Mutating a minibinder against a glutathione S-transferase C-terminal domain

The binder covers a mostly helical surface, where hydrophobic side chains lie among charged and polar ones. This surface belongs to the GST C-terminal domain of the Dictyostelium discoideum glutathione S-transferase domain-containing protein DDB_G0273153/DDB_G0273923.

The target sequence is SLQESARVDDIVESVLEIIEEYVLPIINSNIINEEITKLLCTHFNDFENQLSKSTFSAGDSTTLADLYLFILYDITLRYLENHGHLAHHFNEKYPHLERLKLHFLSNKSVSEFINSNNINSQS

The 66-residue minibinder starts as MRRRRRRSSRRAVRLVRFFIEAALNSANSRFARESGLRVAFHFIVFTGDVSEELYRLYRELRRLAR

A model of the two together, with the target as the first chain:
């Protein structure tokens, strides 16, 4: 529907803004602190709430918004793990985002890609 | 071909380019490269008919892994 398409576009644009404002600067500078982490958690709380209301972010079917949410969540968790942060505390806060992550990572082609390219995932 | 698909492909390319730039210019280049590979690969696998630009960027990221 037009309403569903608009929700998808809004989520995608929000994810891109979060990556540009928070994730890329963190990767570029390798600087993360409690204040930045709290800001990221505010955004993840909002997405988690959206995912608590339906199987996927815009309804009961997978959309592009879900792929972008997964990308944001996956990259953030991997960064925290690689830099000595307690990523599992993040997982405990966001079971619906974790469910979404596992949905995308359960694909056999993805598992084979990760194993053959020596790219590790904790999921 | 709908404009929504073309716009979606451009957003994916933009995102992968962010990680290529980070891989070349940041203190965290290995993480950025690995992240870019995961992004490009997931887009290719889950969306299907992705642009040749995305495949080209994916191959560029693989070269940087060496």
């Amino acid at each position: 529907s037009l309403q569903e398409s608009a929700r998808v576009d809004d989520i995608v644009e929000s994810v891109l803004e979060i990556i540009e404002e928070y994730v890329l600067p963190i990767i570029n500078s390798n600087i993360i602190n409690e204040e930045i982490t709290k800001l990221l958690c505010t955004h993840f709380n909002d997405f988690e709430n959206q995912l608590s209301k339906s199987t996927f972010s815009a309804g009961d079917s997978t959309t592009l918004a879900d792929l972008y949410l997964f990308i944001l969540y996956d990259i953030t968790l991997r960064y925290l793990e690689n830099h000595g942060h307690l990523a599992h505390h993040f997982n405990e806060k966001y079971p619906h985002l974790e469910r979404l992550k596992l949905h995308f990572l359960s694909n056999k082609s993805v598992s084979e890609f990760i194993n053959s390219n020596n790219i590790n995932s904790q999921s | 071909m709908r404009r929504r698909r073309r716009r979606s492909s451009r957003r994916a390319v933009r995102l992968v380019r962010f990680f290529i730039e980070a891989a070349l210019n940041s203190a965290n280049s290995r993480f950025a490269r690995e992240s870019g590979l995961r992004v490009a690969f997931h887009f290719i696998v889950f969306t299907g008919d992705v642009s040749e630009e995305l495949y080209r960027l994916y191959r560029e990221l693989r070269r940087l892994a060496r």

All structures and outcomes here are computed, and none has been checked by experiment. Mutations are always in the binder, and each mutant is compared with the parent, the best design so far.

Is F18R/E34F expected to increase affinity? In the binder, Phe18 of helix 1 rests against target Glu20 and Leu24, and Glu34 of helix 2 forms a salt bridge with target Arg78. No; a large decrease is expected, and the mutant cannot be placed reliably on the target. Lost packing or lost charge pairing could be responsible, but this mutant cannot separate them.

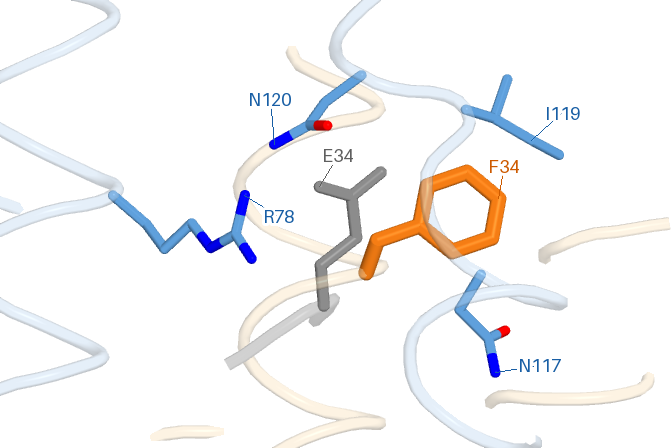
E34F near target Arg78 and Asn117, with the old side chain gray, the new one orange and target residues blue. Only one of the repeated predictions is pictured each time, with dashes for its possible hydrogen bonds; a bond that most other predictions lack is treated as absent in the text.

Is predicted binding worse or better with E34F alone, which replaces the partner of target Arg78? Far worse, again with no trustworthy arrangement of the complex. This mutation is enough for a large loss, plausibly because phenylalanine cannot offset the arginine's positive charge.

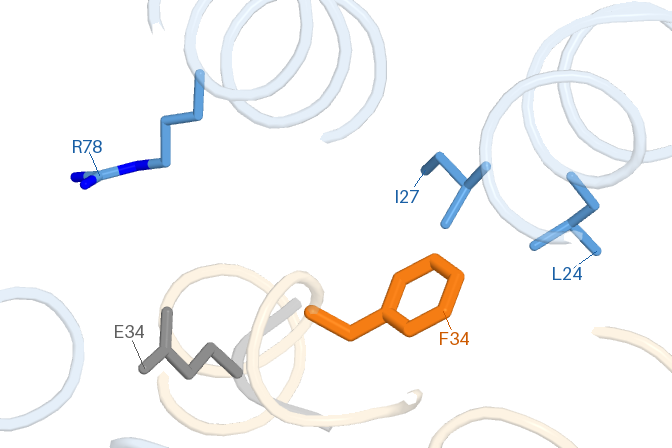
E34F with target Leu24, Ile27 and Arg78.

Binder Phe41, in helix 2, lies against target Ser109, Val110 and Phe113. If the parent acquires F41M, which way does modelled binding move? Sharply downward, most likely, and the new contacts are uncertain. Methionine is hydrophobic too, so the patch may need the broad, rigid face of a ring.

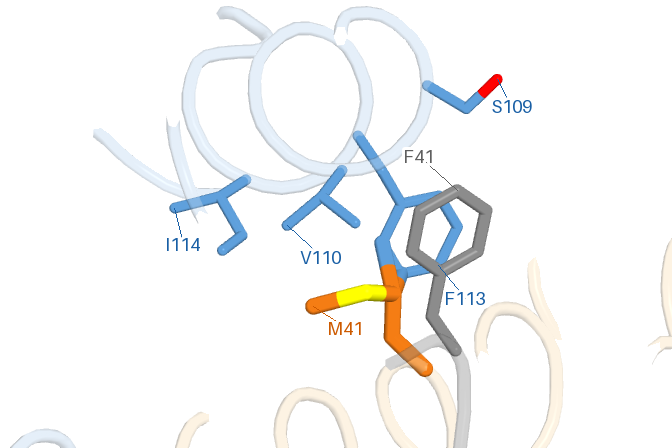
F41M with target Ser109, Val110 and Phe113.

E34W/F41V replaces both the glutamate paired with target Arg78 and the ring beside target Phe113. Is this mutant predicted to bind less or more avidly than the parent? Much less avidly, with no dependable placement. Tryptophan lacks the charge and valine lacks the reach, so either could contribute.

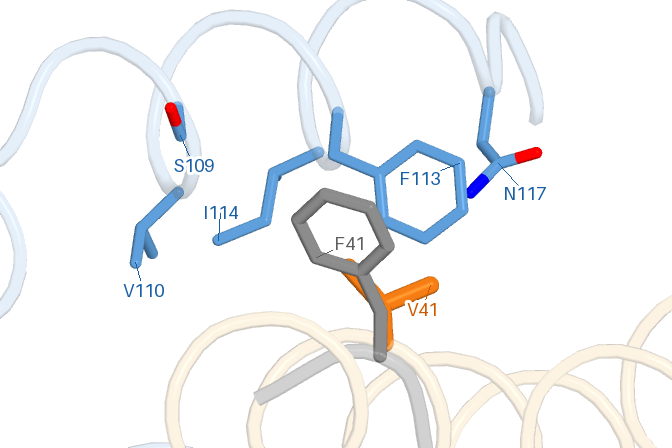
F41V with target Val110, Phe113 and Ile114.

Binder Ser8, in helix 1, only grazes target Leu64 and Tyr68. Binder Arg38, in helix 2, pairs with target Asp74 and lies against the like-charged target Arg78. True or false: with S8V/R38D, predicted binding falls below the parent's. True, by a wide margin, and the binding geometry is unresolved. Aspartate would break the salt bridge and might repel target Asp74, though S8V's share is unknown.

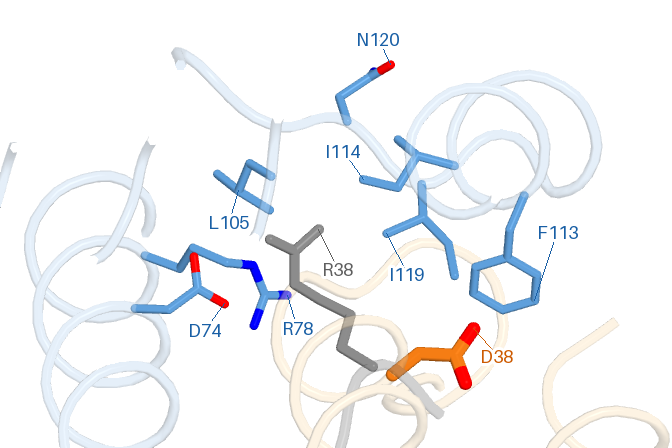
R38D, overlaid on the parent's pose, with target Asp74 and Arg78.

Is N28S/L37F expected to raise affinity? Binder Asn28, in a loop, touches target Ile27 and hydrogen-bonds to target His83, while binder Leu37, in helix 2, just brushes target Phe113. No; a steep drop is expected, without a credible bound structure. Serine may be too short for the hydrogen bond, but the added ring could also matter.

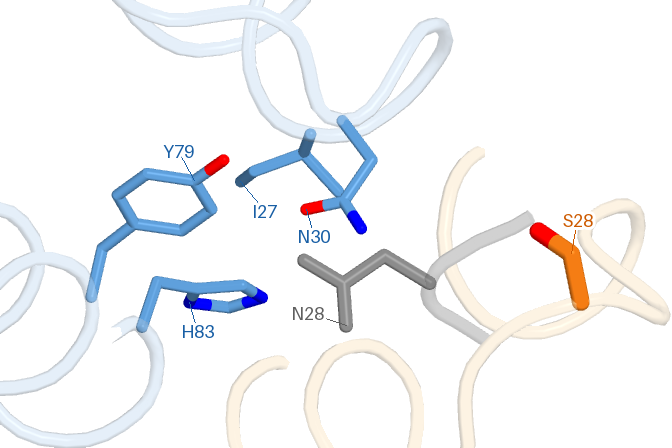
N28S, overlaid on the parent's pose, with target Ile27 and His83.

Is modelled binding worse or better with L37R, which changes only that leucine at the edge of target Phe113? Much worse, and the binder's position becomes uncertain. So faint an original contact does not explain a loss this large.

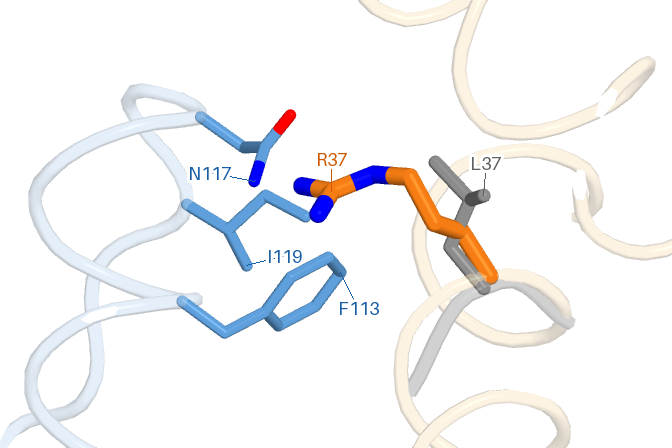
L37R, overlaid on the parent's pose, with target Phe113 and Asn117.

Binder Asn28 hydrogen-bonds to target His83, and binder Arg62, in helix 3, to target Asn117. Supposing the parent gains N28E/R62Y, where does predicted binding go? Far downward, most likely, leaving no reliable contacts to inspect. Both hydrogen bonds may depend on side-chain length and chemistry, and neither mutation can be singled out.

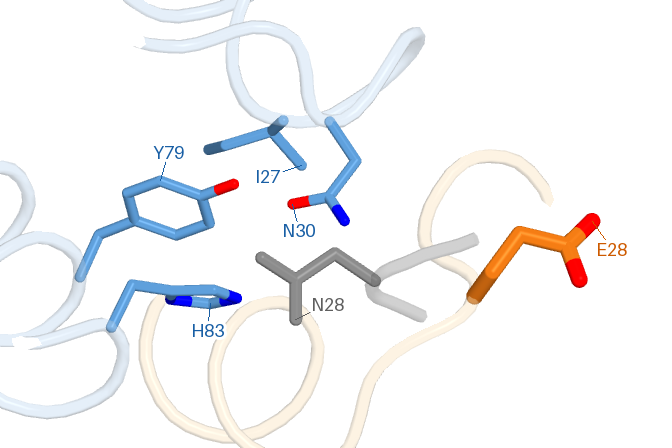
N28E with target Ile27, Asn30 and His83.

Does R7K/F41V bind less or more avidly in the prediction? Binder Arg7, in helix 1, scarcely reaches target Asp9, while binder Phe41 covers target Ser109, Val110 and Phe113. Far less avidly, with no settled binding mode. Every mutant lacking Phe41 fares badly, which suggests the ring matters, although an effect of R7K is not excluded.

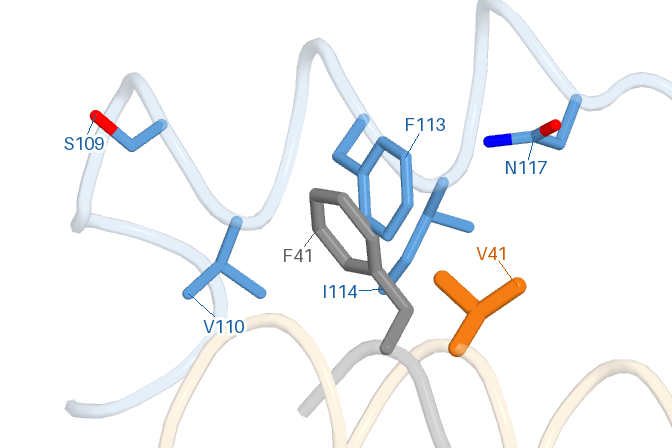
F41V with target Ser109, Val110 and Phe113.

Binder Ser26 sits in a loop against target Asn28. True or false: S26M is predicted to bind at least as well as the parent. False; predicted binding is far weaker, and the complex is poorly defined. Perhaps the loop has little room for a long, nonpolar side chain.

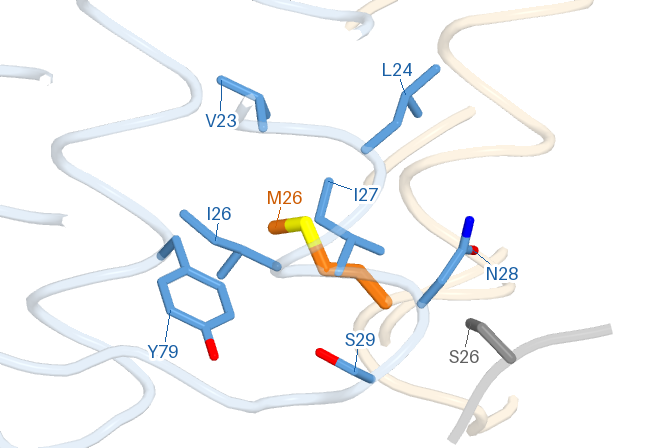
S26M, overlaid on the parent's pose, with target Ile27 and Asn28.

Is higher affinity expected from S8W/R38Q, which replaces the serine near target Leu64 and Tyr68 and the arginine paired with target Asp74? No; a large decrease is expected, with no convincing fit. Both replacements of Arg38 remove its positive charge, a plausible shared cause, but both also come with a larger residue at position 8.

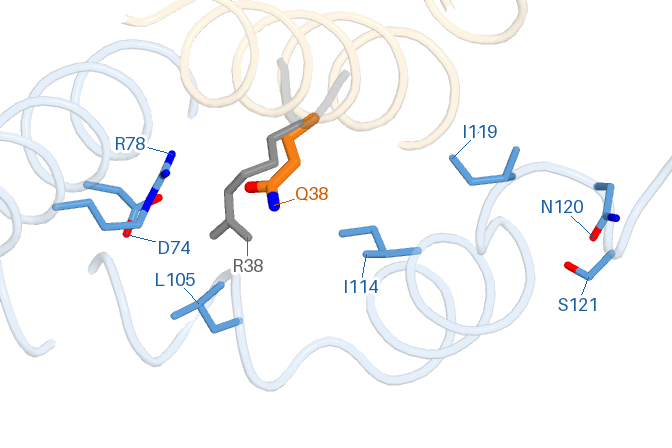
R38Q with target Asp74 and Arg78.

Is computed binding worse or better with F18L, which replaces the helix 1 ring lying on target Glu20 and Leu24? Better, and this mutant becomes the parent. Leu18 touches the same two residues, while binder Phe46 loses contact with target Val110. Leucine may fit more easily or favor the helix, but the contacts alone do not explain the gain.

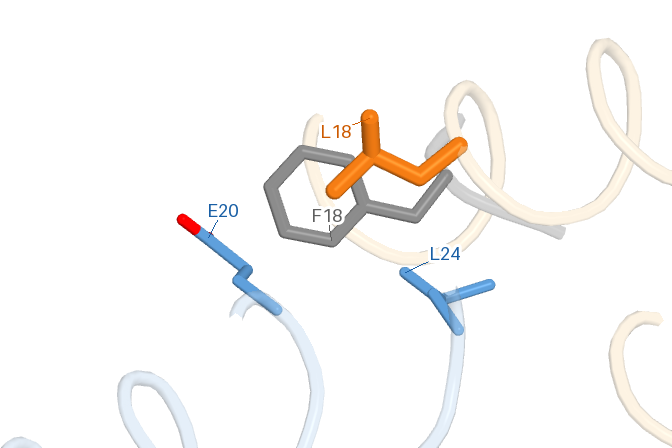
F18L with target Glu20 and Leu24.

Binder Phe31, in helix 2, nestles among target Ile27, Ile75, Arg78 and Tyr79. If the new parent acquires F31L, which way does predicted binding move? Downward, most likely. Leu31 keeps target Arg78 and Tyr79 but loses both isoleucines, and binder Leu15 parts from target Leu16. The smaller side chain probably underfills this hydrophobic site, and Phe31 stays.

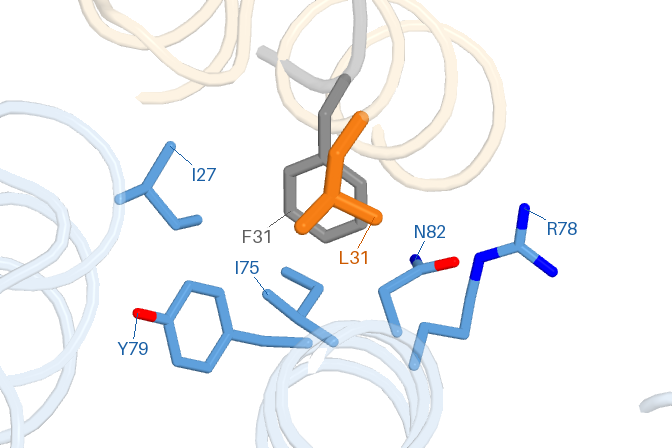
F31L with target Ile27, Ile75, Arg78 and Tyr79.

In the parent, Phe46 of helix 2 meets target Thr62, Thr63, Leu67 and Phe104. Would F46Y be expected to bind less or more avidly? About equally avidly, so the parent is kept. Tyr46 retains all those contacts except Thr63, suggesting that the ring does the work and the hydroxyl adds little.

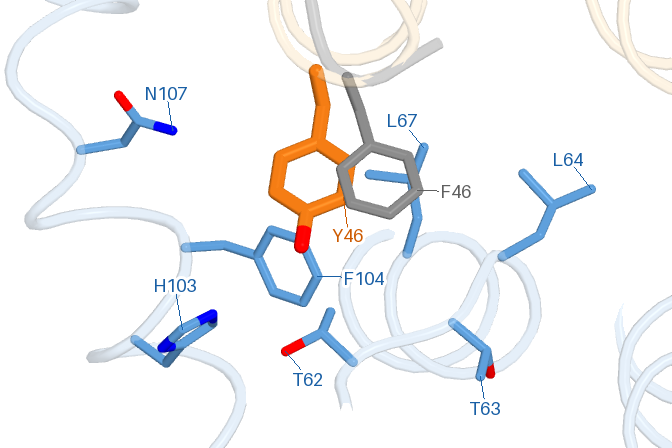
F46Y with target Thr62, Leu67 and Phe104.

In the parent's helix 1, Arg11 leans on target Val12 and Leu16, and Phe19 on target Leu24 and Ile75. True or false: R11L/F19K matches or exceeds the parent in predicted binding. False; it falls far short, and its orientation on the target is uncertain. Lysine's charge would be costly to bury among hydrophobic residues, though R11L may contribute too.

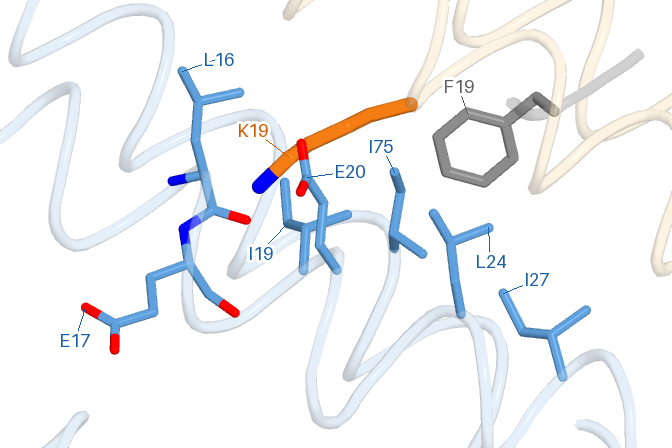
F19K, overlaid on the parent's pose, with target Leu24 and Ile75.

Is H42V/I44F expected to increase affinity? In binder helix 2, His42 contacts target Phe70 and Val110, while Ile44 has no consistent target contact. Yes, an increase is expected, and both mutations are kept. Val42 holds both neighbors and adds target Leu67, while Phe44 still lacks a steady partner. Binder Phe46 regains target Val110, and binder Phe43 loses target Tyr68 and Ile71. Valine plausibly suits this nonpolar patch better than histidine, but Phe44 could act through the binder's fold, so the credit belongs to the pair.

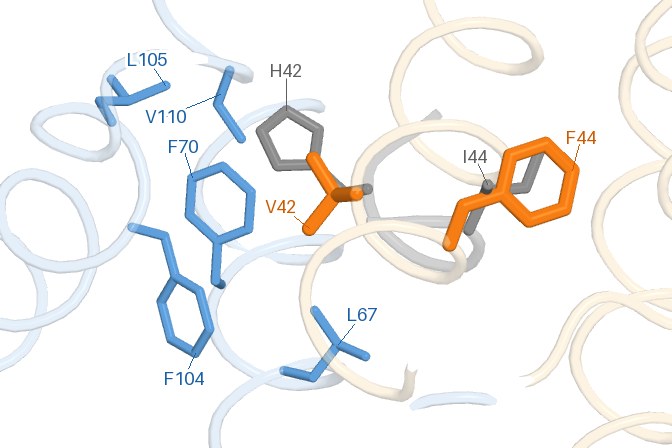
H42V/I44F with target Leu67, Phe70 and Val110.

The best design overall carries F18L/H42V/I44F. Its interface is modelled with confidence, and it is predicted to bind far better than the starting design.

Its sequence is MRRRRRRSSRRAVRLVRLFIEAALNSANSRFARESGLRVAFVFFVFTGDVSEELYRLYRELRRLAR

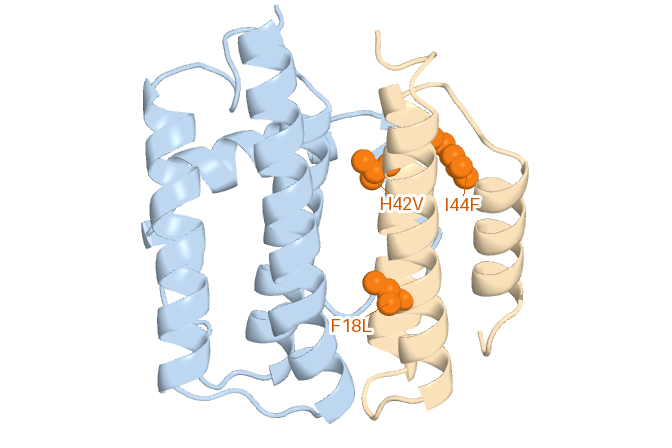
The final complex, with the target pale blue, the binder pale orange and the F18L/H42V/I44F side chains as orange spheres.

Against this target, the predictions favor hydrophobic packing bordered by polar partners. In binder helix 2, they favor phenylalanine at 31, among target Ile27, Ile75 and Tyr79, and at 41, against target Val110 and Phe113. Position 46 accepts phenylalanine or tyrosine, and a compact valine at 42 does well together with Phe44. In helix 1, leucine is preferred to phenylalanine at 18, and position 19 probably needs to stay hydrophobic.

Among polar contacts, the best model pairs binder Arg7, Arg11 and Arg14 with the target's acidic Asp9, Glu13 and Glu20. Keeping binder Arg38 opposite target Asp74 and binder Asn28 opposite target His83 also looks favorable, though only double mutants test them. The predictions argue against methionine at 26 or 41, leucine at 31 and arginine at 37. They also favor glutamate over an aromatic residue at 34, even though its salt bridge to target Arg78 is absent from the final model.